Mutations in a minibinder designed against a STAS domain-containing protein

The target was a STAS domain-containing protein from Nitrospirota.

Target sequence: MEITNISNSEVTIEGHIKTIEDYQKIKQALNAIIVDGQKKITINIPQSLTMTSSVIGYLLKLVFENKIDLSIMVKDEKLLNLLDVLNLVAVFKVKKM

Starting binder sequence: DELEEIEDLYAKVVEAAGEGDVEAVREYARRLIRAFRRWRDRFKKEGREEAAEALEDMIEALEALARQGNIPPILPALPLVLQFLRSQ

Predicted structure:
Amino acid sequence: MEITNISNSEVTIEGHIKTIEDYQKIKQALNAIIVDGQKKITINIPQSLTMTSSVIGYLLKLVFENKIDLSIMVKDEKLLNLLDVLNLVAVFKVKKM
Amino acid sequence: DELEEIEDLYAKVVEAAGEGDVEAVREYARRLIRAFRRWRDRFKKEGREEAAEALEDMIEALEALARQGNIPPILPALPLVLQFLRSQ
């Protein structure tokens, strides 16, 4: 899994989110954006079929503790359905690519 | 054991939420958060820093929700913590 910065507040997560190392990479990239002073973050997820509980937990912390305005763009229908079943579509402002 | 305790508390949160008992949801959620903190401390003692860090992020999210009185998002967050703990 690789993360590319599109702008100072937008990233693309390439590949599949599967491991604790993926969680660490995501956390490092997004924490850098927050330290830079951004209050809105856009995350594009063009391939991953799923999202691990550690990543979801970190994103929930960003929204509710750090008051970050998240937008997550997903392409895969399975990932969209996962987030929908968890009632996270409104929380993460999820849209289909 | 402690995982059984956590699963029982989660079932109580779901039951209280279905009954619309907001105060019971808050009380059981706070007991769950205390149980999750004990697991986090256990991970640290075992040298499992990455697991402790991931659990800490989940706990902080739940604590922020509980402080805000924002109970509905707590329900989807709790099974995520359970799934994480079962995978450890």

All structures were modelled, and whether a mutation strengthened, weakened or maintained binding was decided by computation rather than measurement.

Trial 1 combined p.Asp57Glu and p.Leu65Arg in binder helix 3 and came out far behind the starting design, the initial baseline, in the prediction. Asp57 had hydrogen-bonded to target Tyr23, formed salt bridges with Lys27 and Lys61, and rested against Tyr58, while Leu65 had packed against target Phe64. The variant could not be placed reliably, leaving the effects of the longer acid and the new charge unresolved.

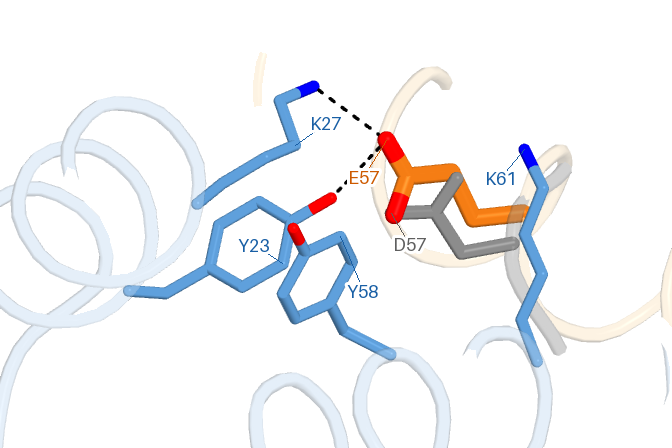
The p.Asp57Glu site with target Tyr23, Lys27, Tyr58 and Lys61, showing the old side chain in gray, the new in orange and target residues in blue. In every panel, a dashed line is a polar contact in that particular model; the description keeps to bonds found in a majority of the models.

Trial 2, p.Ala64Phe with p.Leu65Phe, fell far behind in the prediction. Binder residue 64 kept target Phe64 but exchanged Glu65 for Leu60, and residue 65 moved from target Phe64 to Leu86 and Leu88. The whole binder shifted, suggesting that the adjacent rings were too bulky for the original fit.

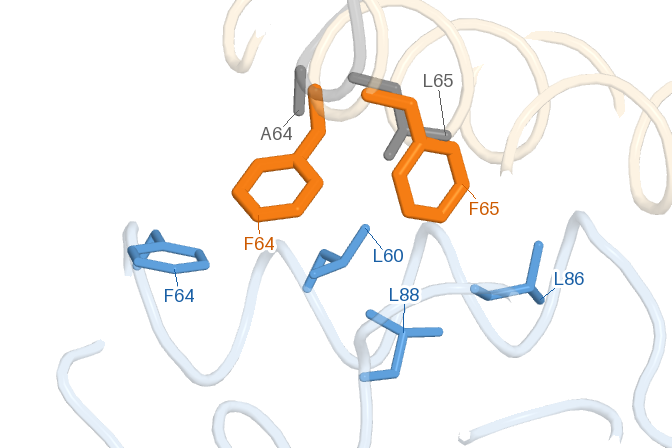
The p.Ala64Phe and p.Leu65Phe sites with target Leu60, Phe64, Leu86 and Leu88, the old binder overlaid on the new pose.

In trial 3, p.Glu50Ala and p.Ala51Val in helix 3 came out ahead in the prediction and entered the baseline. Glu50 had lain against target Ile20, close to the like-charged Glu21. Ala50 instead touched Gln24, and binder Ala54 gained a backbone hydrogen bond to target Tyr23. Relief of charge repulsion was a plausible cause, although Val51, which had no lasting target contact, could also have contributed.

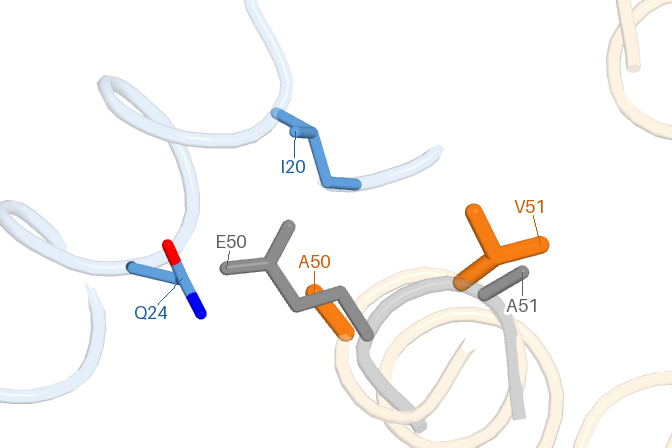
The p.Glu50Ala and p.Ala51Val sites with target Ile20 and Gln24.

Trial 4 introduced p.Asp57Leu alone, and the prediction put it far behind the baseline. No dependable binding arrangement emerged. Leucine resembles aspartate in shape but cannot form its side-chain hydrogen bond or salt bridges, so this lysine-flanked site probably needed the carboxylate.

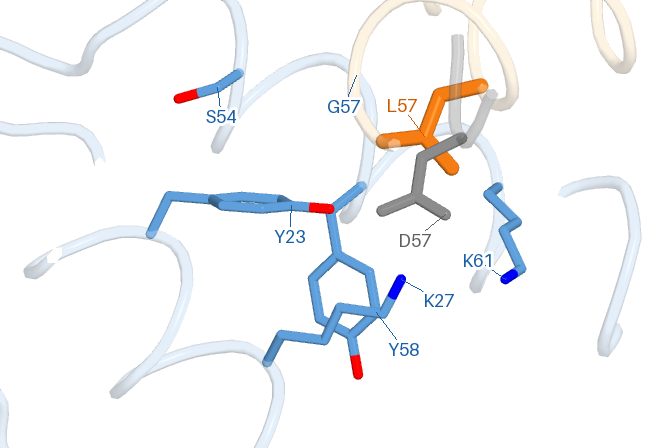
The p.Asp57Leu variant overlaid on the earlier pose, with target Tyr23, Lys27, Tyr58 and Lys61.

With p.Glu53Asp and p.Asp57Gln, trial 5 finished far behind in the prediction. Glu53, in helix 3, had formed a salt bridge with target Lys27 and a backbone hydrogen bond to Tyr23. The variant's position was uncertain, but shortening one acid and neutralizing the other may have left Lys27 without a partner.

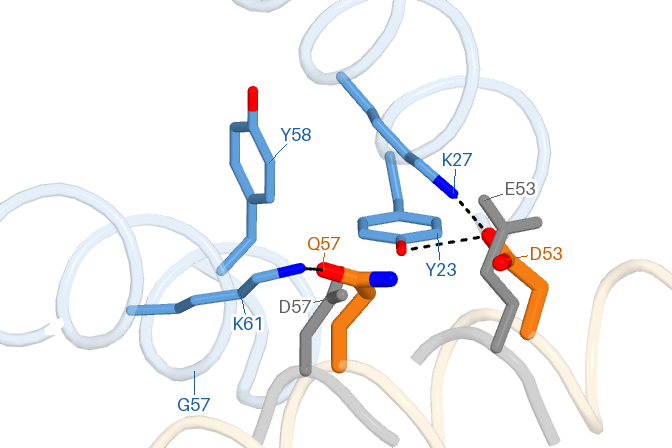
The p.Asp57Gln and p.Glu53Asp sites with target Tyr23, Lys27, Tyr58 and Lys61.

Trial 6 tested p.Leu65Arg by itself, and it came out behind in the prediction. Arginine still lay against target Phe64, but binder Gln68 lost its hydrogen bond to that residue's backbone, and binder Glu60 came near the like-charged target Glu65. Leucine apparently suited this aromatic surface better. The setback was milder than in trial 1, suggesting that p.Asp57Glu had also done harm there, although the baselines differed.

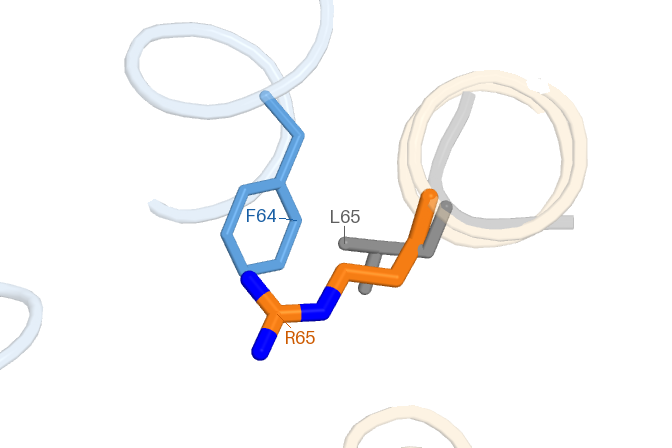
The p.Leu65Arg site with target Phe64.

The helix 4 mutation p.Leu80Val, in trial 7, moved ahead in the prediction and was retained. Valine preserved leucine's contacts with target Ser53 and Ile56 but gave up Leu86. Binder Met58 shifted from target Ser53 to Gly57, and binder Pro73 regained a contact with target Phe64 lost in trial 3. The smaller side chain may have let the helices settle more snugly.

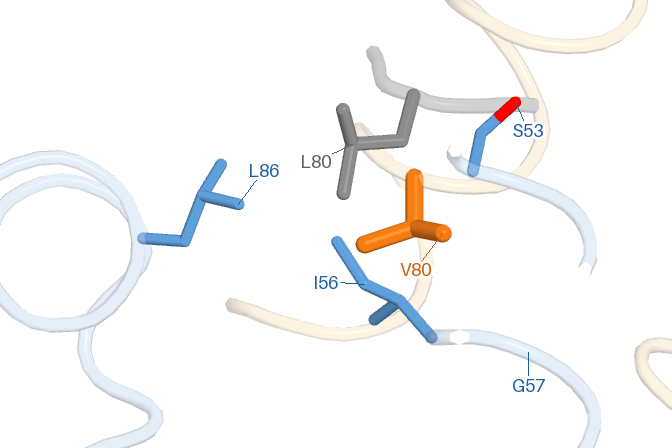
The p.Leu80Val site with target Ser53, Ile56, Gly57 and Leu86.

Trial 8 paired p.Asp57Tyr with p.Leu65Ile and landed far behind in the prediction. The model offered no trustworthy placement. A bulky, neutral ring could not replace the salt bridges of Asp57, a likely cause given trial 4, although the effect of isoleucine near target Phe64 was not separated.

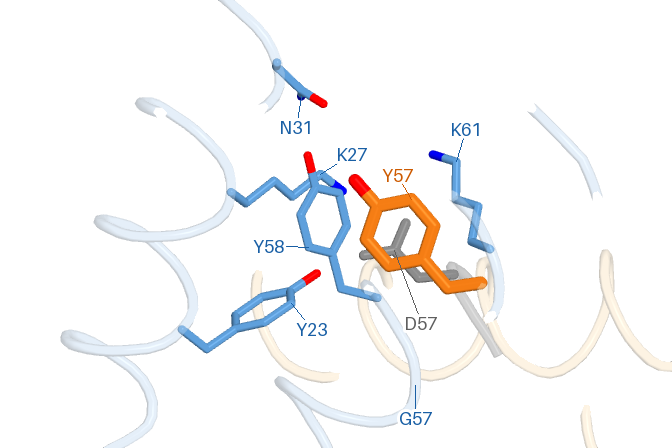
The p.Asp57Tyr variant overlaid on the earlier pose, with target Tyr23, Lys27, Tyr58 and Lys61.

In trial 9, p.Glu53Asp alone came out about level in the prediction and was not kept. The shorter acid retained the backbone hydrogen bond to target Tyr23 but lost its packing and salt bridge with Lys27. That bridge therefore seemed dispensable while Asp57 remained, pointing to p.Asp57Gln as the main liability in trial 5.

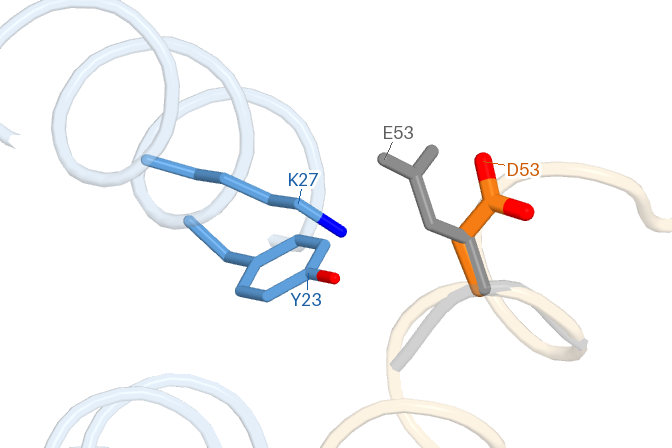
The p.Glu53Asp site with target Tyr23 and Lys27.

Trial 10 made p.Pro73Ile and p.Pro76Thr in helix 4, which together came out ahead in the prediction and joined the baseline. Ile73 maintained the contact with target Phe64. Pro76 had only grazed target Leu86, Asn87 and Leu88, whereas Thr76 packed against Leu88, and binder Ala50 now met both Ile20 and Gln24. Better coverage of the hydrophobic surface or a backbone freed of these prolines could have helped; neither mutation was tested alone.

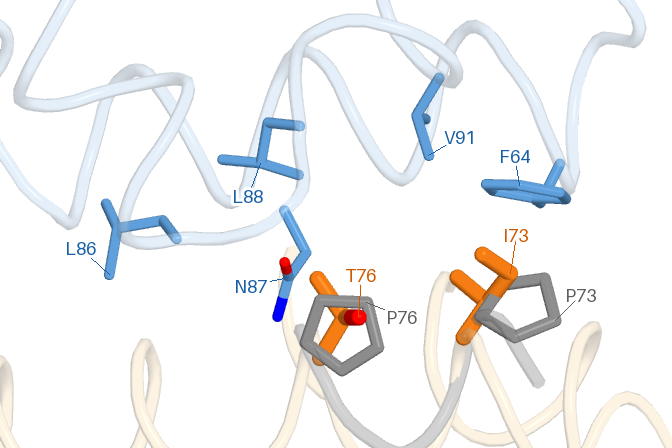
The p.Pro76Thr and p.Pro73Ile sites with target Phe64, Leu86, Asn87, Leu88 and Val91.

For trial 11, p.Phe36Ser with p.Glu53Asp, the prediction was essentially unchanged, and the baseline stood. Position 36, in helix 2, had no persistent target contact with either side chain. Asp53 again held target Tyr23 through the backbone while releasing Lys27, consistent with trial 9.

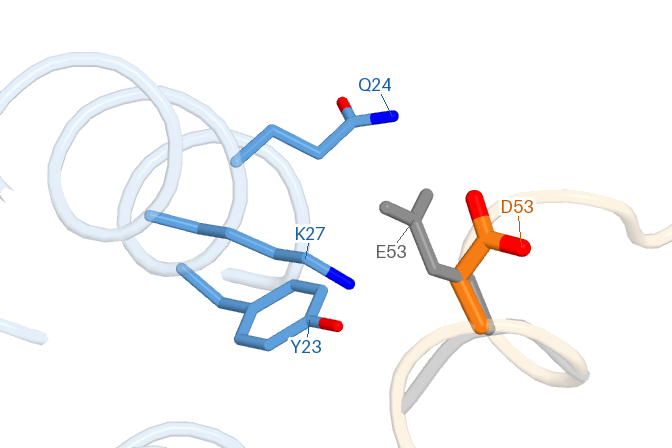
The p.Glu53Asp site with target Tyr23, Gln24 and Lys27.

Trial 12 combined p.Arg34Ala in helix 2 with p.Glu63Gln in helix 3, roughly tied the baseline in the prediction, and was set aside. Neither position engaged the target steadily before or after, which probably explained why removing their charges mattered little.

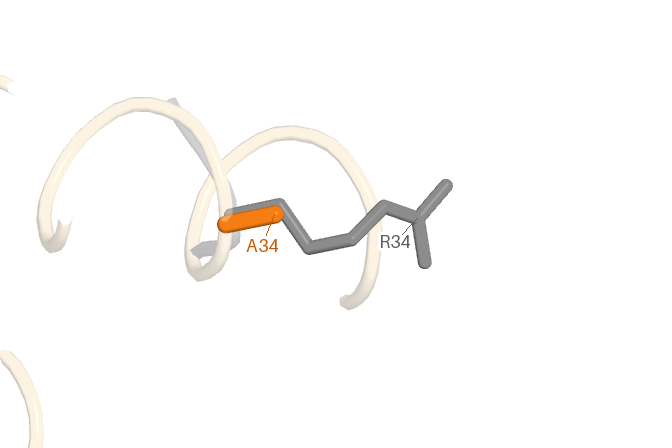
The p.Arg34Ala site, with no target residue near enough to draw.

The mutations p.Glu56Gln and p.Gln83Ser of trial 13 came out neither ahead nor behind in the prediction and were dropped. Residue 56, despite adjoining Asp57, formed no stable target contact in either form. In helix 4, glutamine and serine at 83 both merely brushed target Ser53.

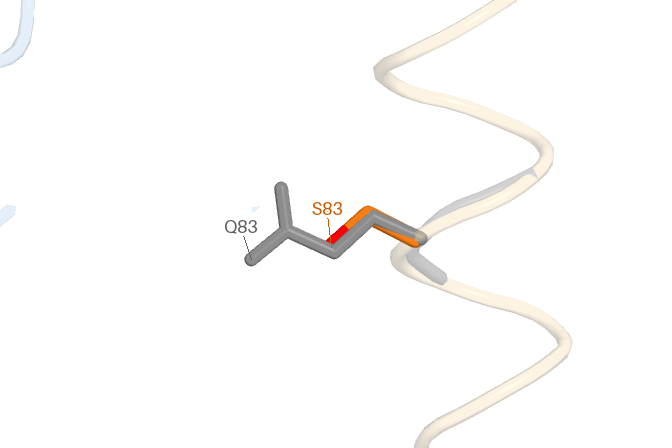
The p.Gln83Ser site, with no target residue close enough to show.

Trial 14, p.Ala77Ile in helix 4, stayed about even in the prediction and was not adopted. Isoleucine turned alanine's marginal contact with target Leu60 into real packing. The site evidently had room for it, but the contacts did not explain why no gain followed.

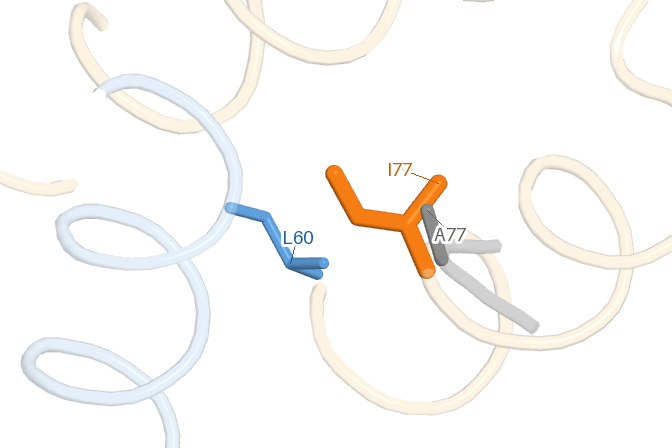
The p.Ala77Ile site with target Leu60.

In trial 15, p.Ala64Arg and p.Ala77Tyr dropped far behind in the prediction. Arg64 kept the contact with target Glu65 but brought positive charge near Lys67. Tyr77 packed against target Gly57 and Leu60 and hydrogen-bonded to the backbone of Gly57 and Lys61. Meanwhile, binder Ala54, Asp57 and Ala61 lost their packing with target Ser54, Tyr58 and Leu60, respectively. The ring may have wedged helix 3 away, the arginine may have been repelled, or both.

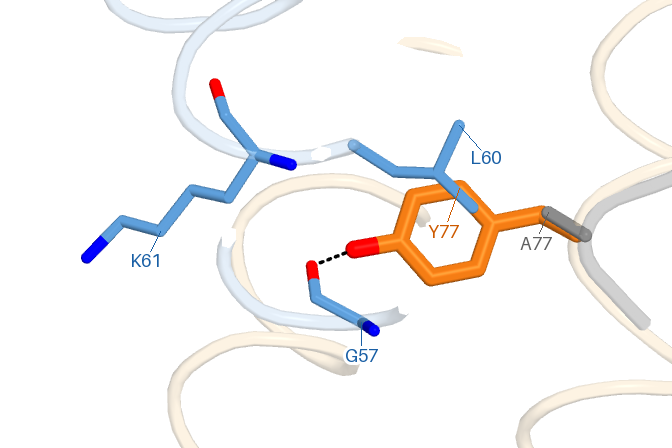
The p.Ala77Tyr site with target Gly57, Leu60 and Lys61.

Trial 16 placed p.Lys12Leu and p.Ala17Ser in helix 1 and kept pace with the baseline in the prediction without replacing it. Neither the old nor the new residues made sustained contact with the target.

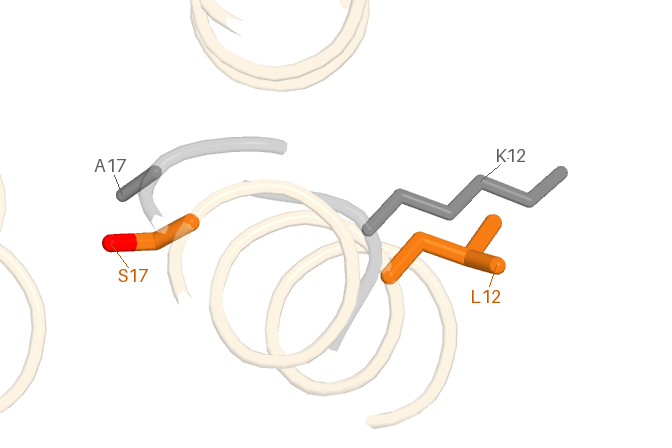
The p.Lys12Leu and p.Ala17Ser sites, with no target residue within drawing range.

Trial 17, p.Met58Phe with p.Gln83Asp, came out about level in the prediction and was not carried forward. In helix 3, Met58 had by now only skimmed target Ser53, Ser54 and Gly57, whereas Phe58 packed against Ser53 and Gly57. Residue 83 stayed at the fringe of Ser53. These small target residues perhaps offered a ring little hydrophobic surface.

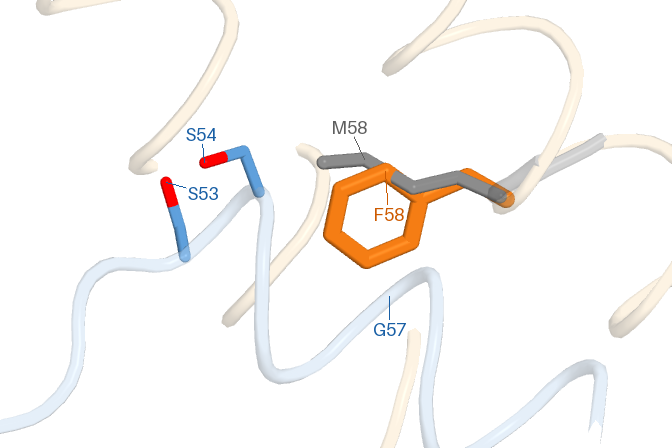
The p.Met58Phe site with target Ser53, Ser54 and Gly57.

The best design was that of trial 10, carrying p.Glu50Ala, p.Ala51Val, p.Pro73Ile, p.Pro76Thr and p.Leu80Val. It came out far ahead of the starting design in the prediction, with a confidently modelled interface.

Final binder sequence: DELEEIEDLYAKVVEAAGEGDVEAVREYARRLIRAFRRWRDRFKKEGREAVAEALEDMIEALEALARQGNIPIILTALPVVLQFLRSQ

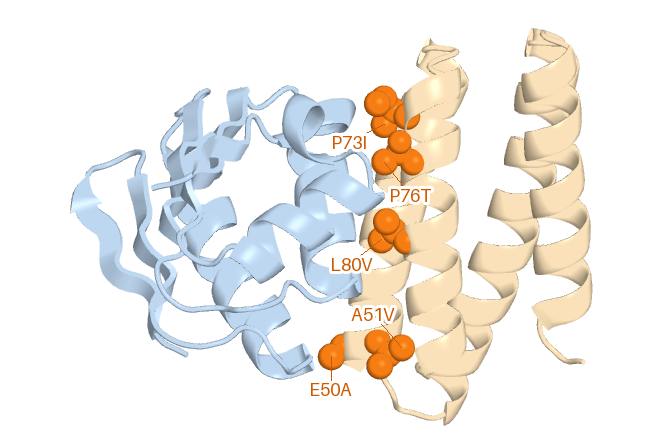
The final complex, with the target pale blue, the binder pale orange and side chains differing from the start as orange spheres.

Overall, the predictions favored a binder that met the target's polar patch with helix 3 and its hydrophobic surface with helices 3 and 4. Binder Asp57, facing target Tyr23, Lys27 and Lys61, appeared central: every variant replacing it, even with glutamate, fell far behind. Binder Glu60 also paired with target Lys61, while position 53 accepted either acid. The preferred design had a small, neutral residue at 50 near target Glu21, and alanines at 54, 61 and 64 along the contact face.

On the hydrophobic side, the predictions favored binder Leu65 and Ile73 against target Phe64, with Gln68 bonding to its backbone, Thr76 against Leu88, and compact Val80 against Ser53 and Ile56, beside binder Phe84 on target Ser53 and Ser54. They argued against arginine at 65, paired aromatic rings at 64 and 65, and arginine at 64 together with tyrosine at 77. Extra packing at 58 or 77 brought no predicted advantage, nor did variants changed only at the edge of the interface or away from it.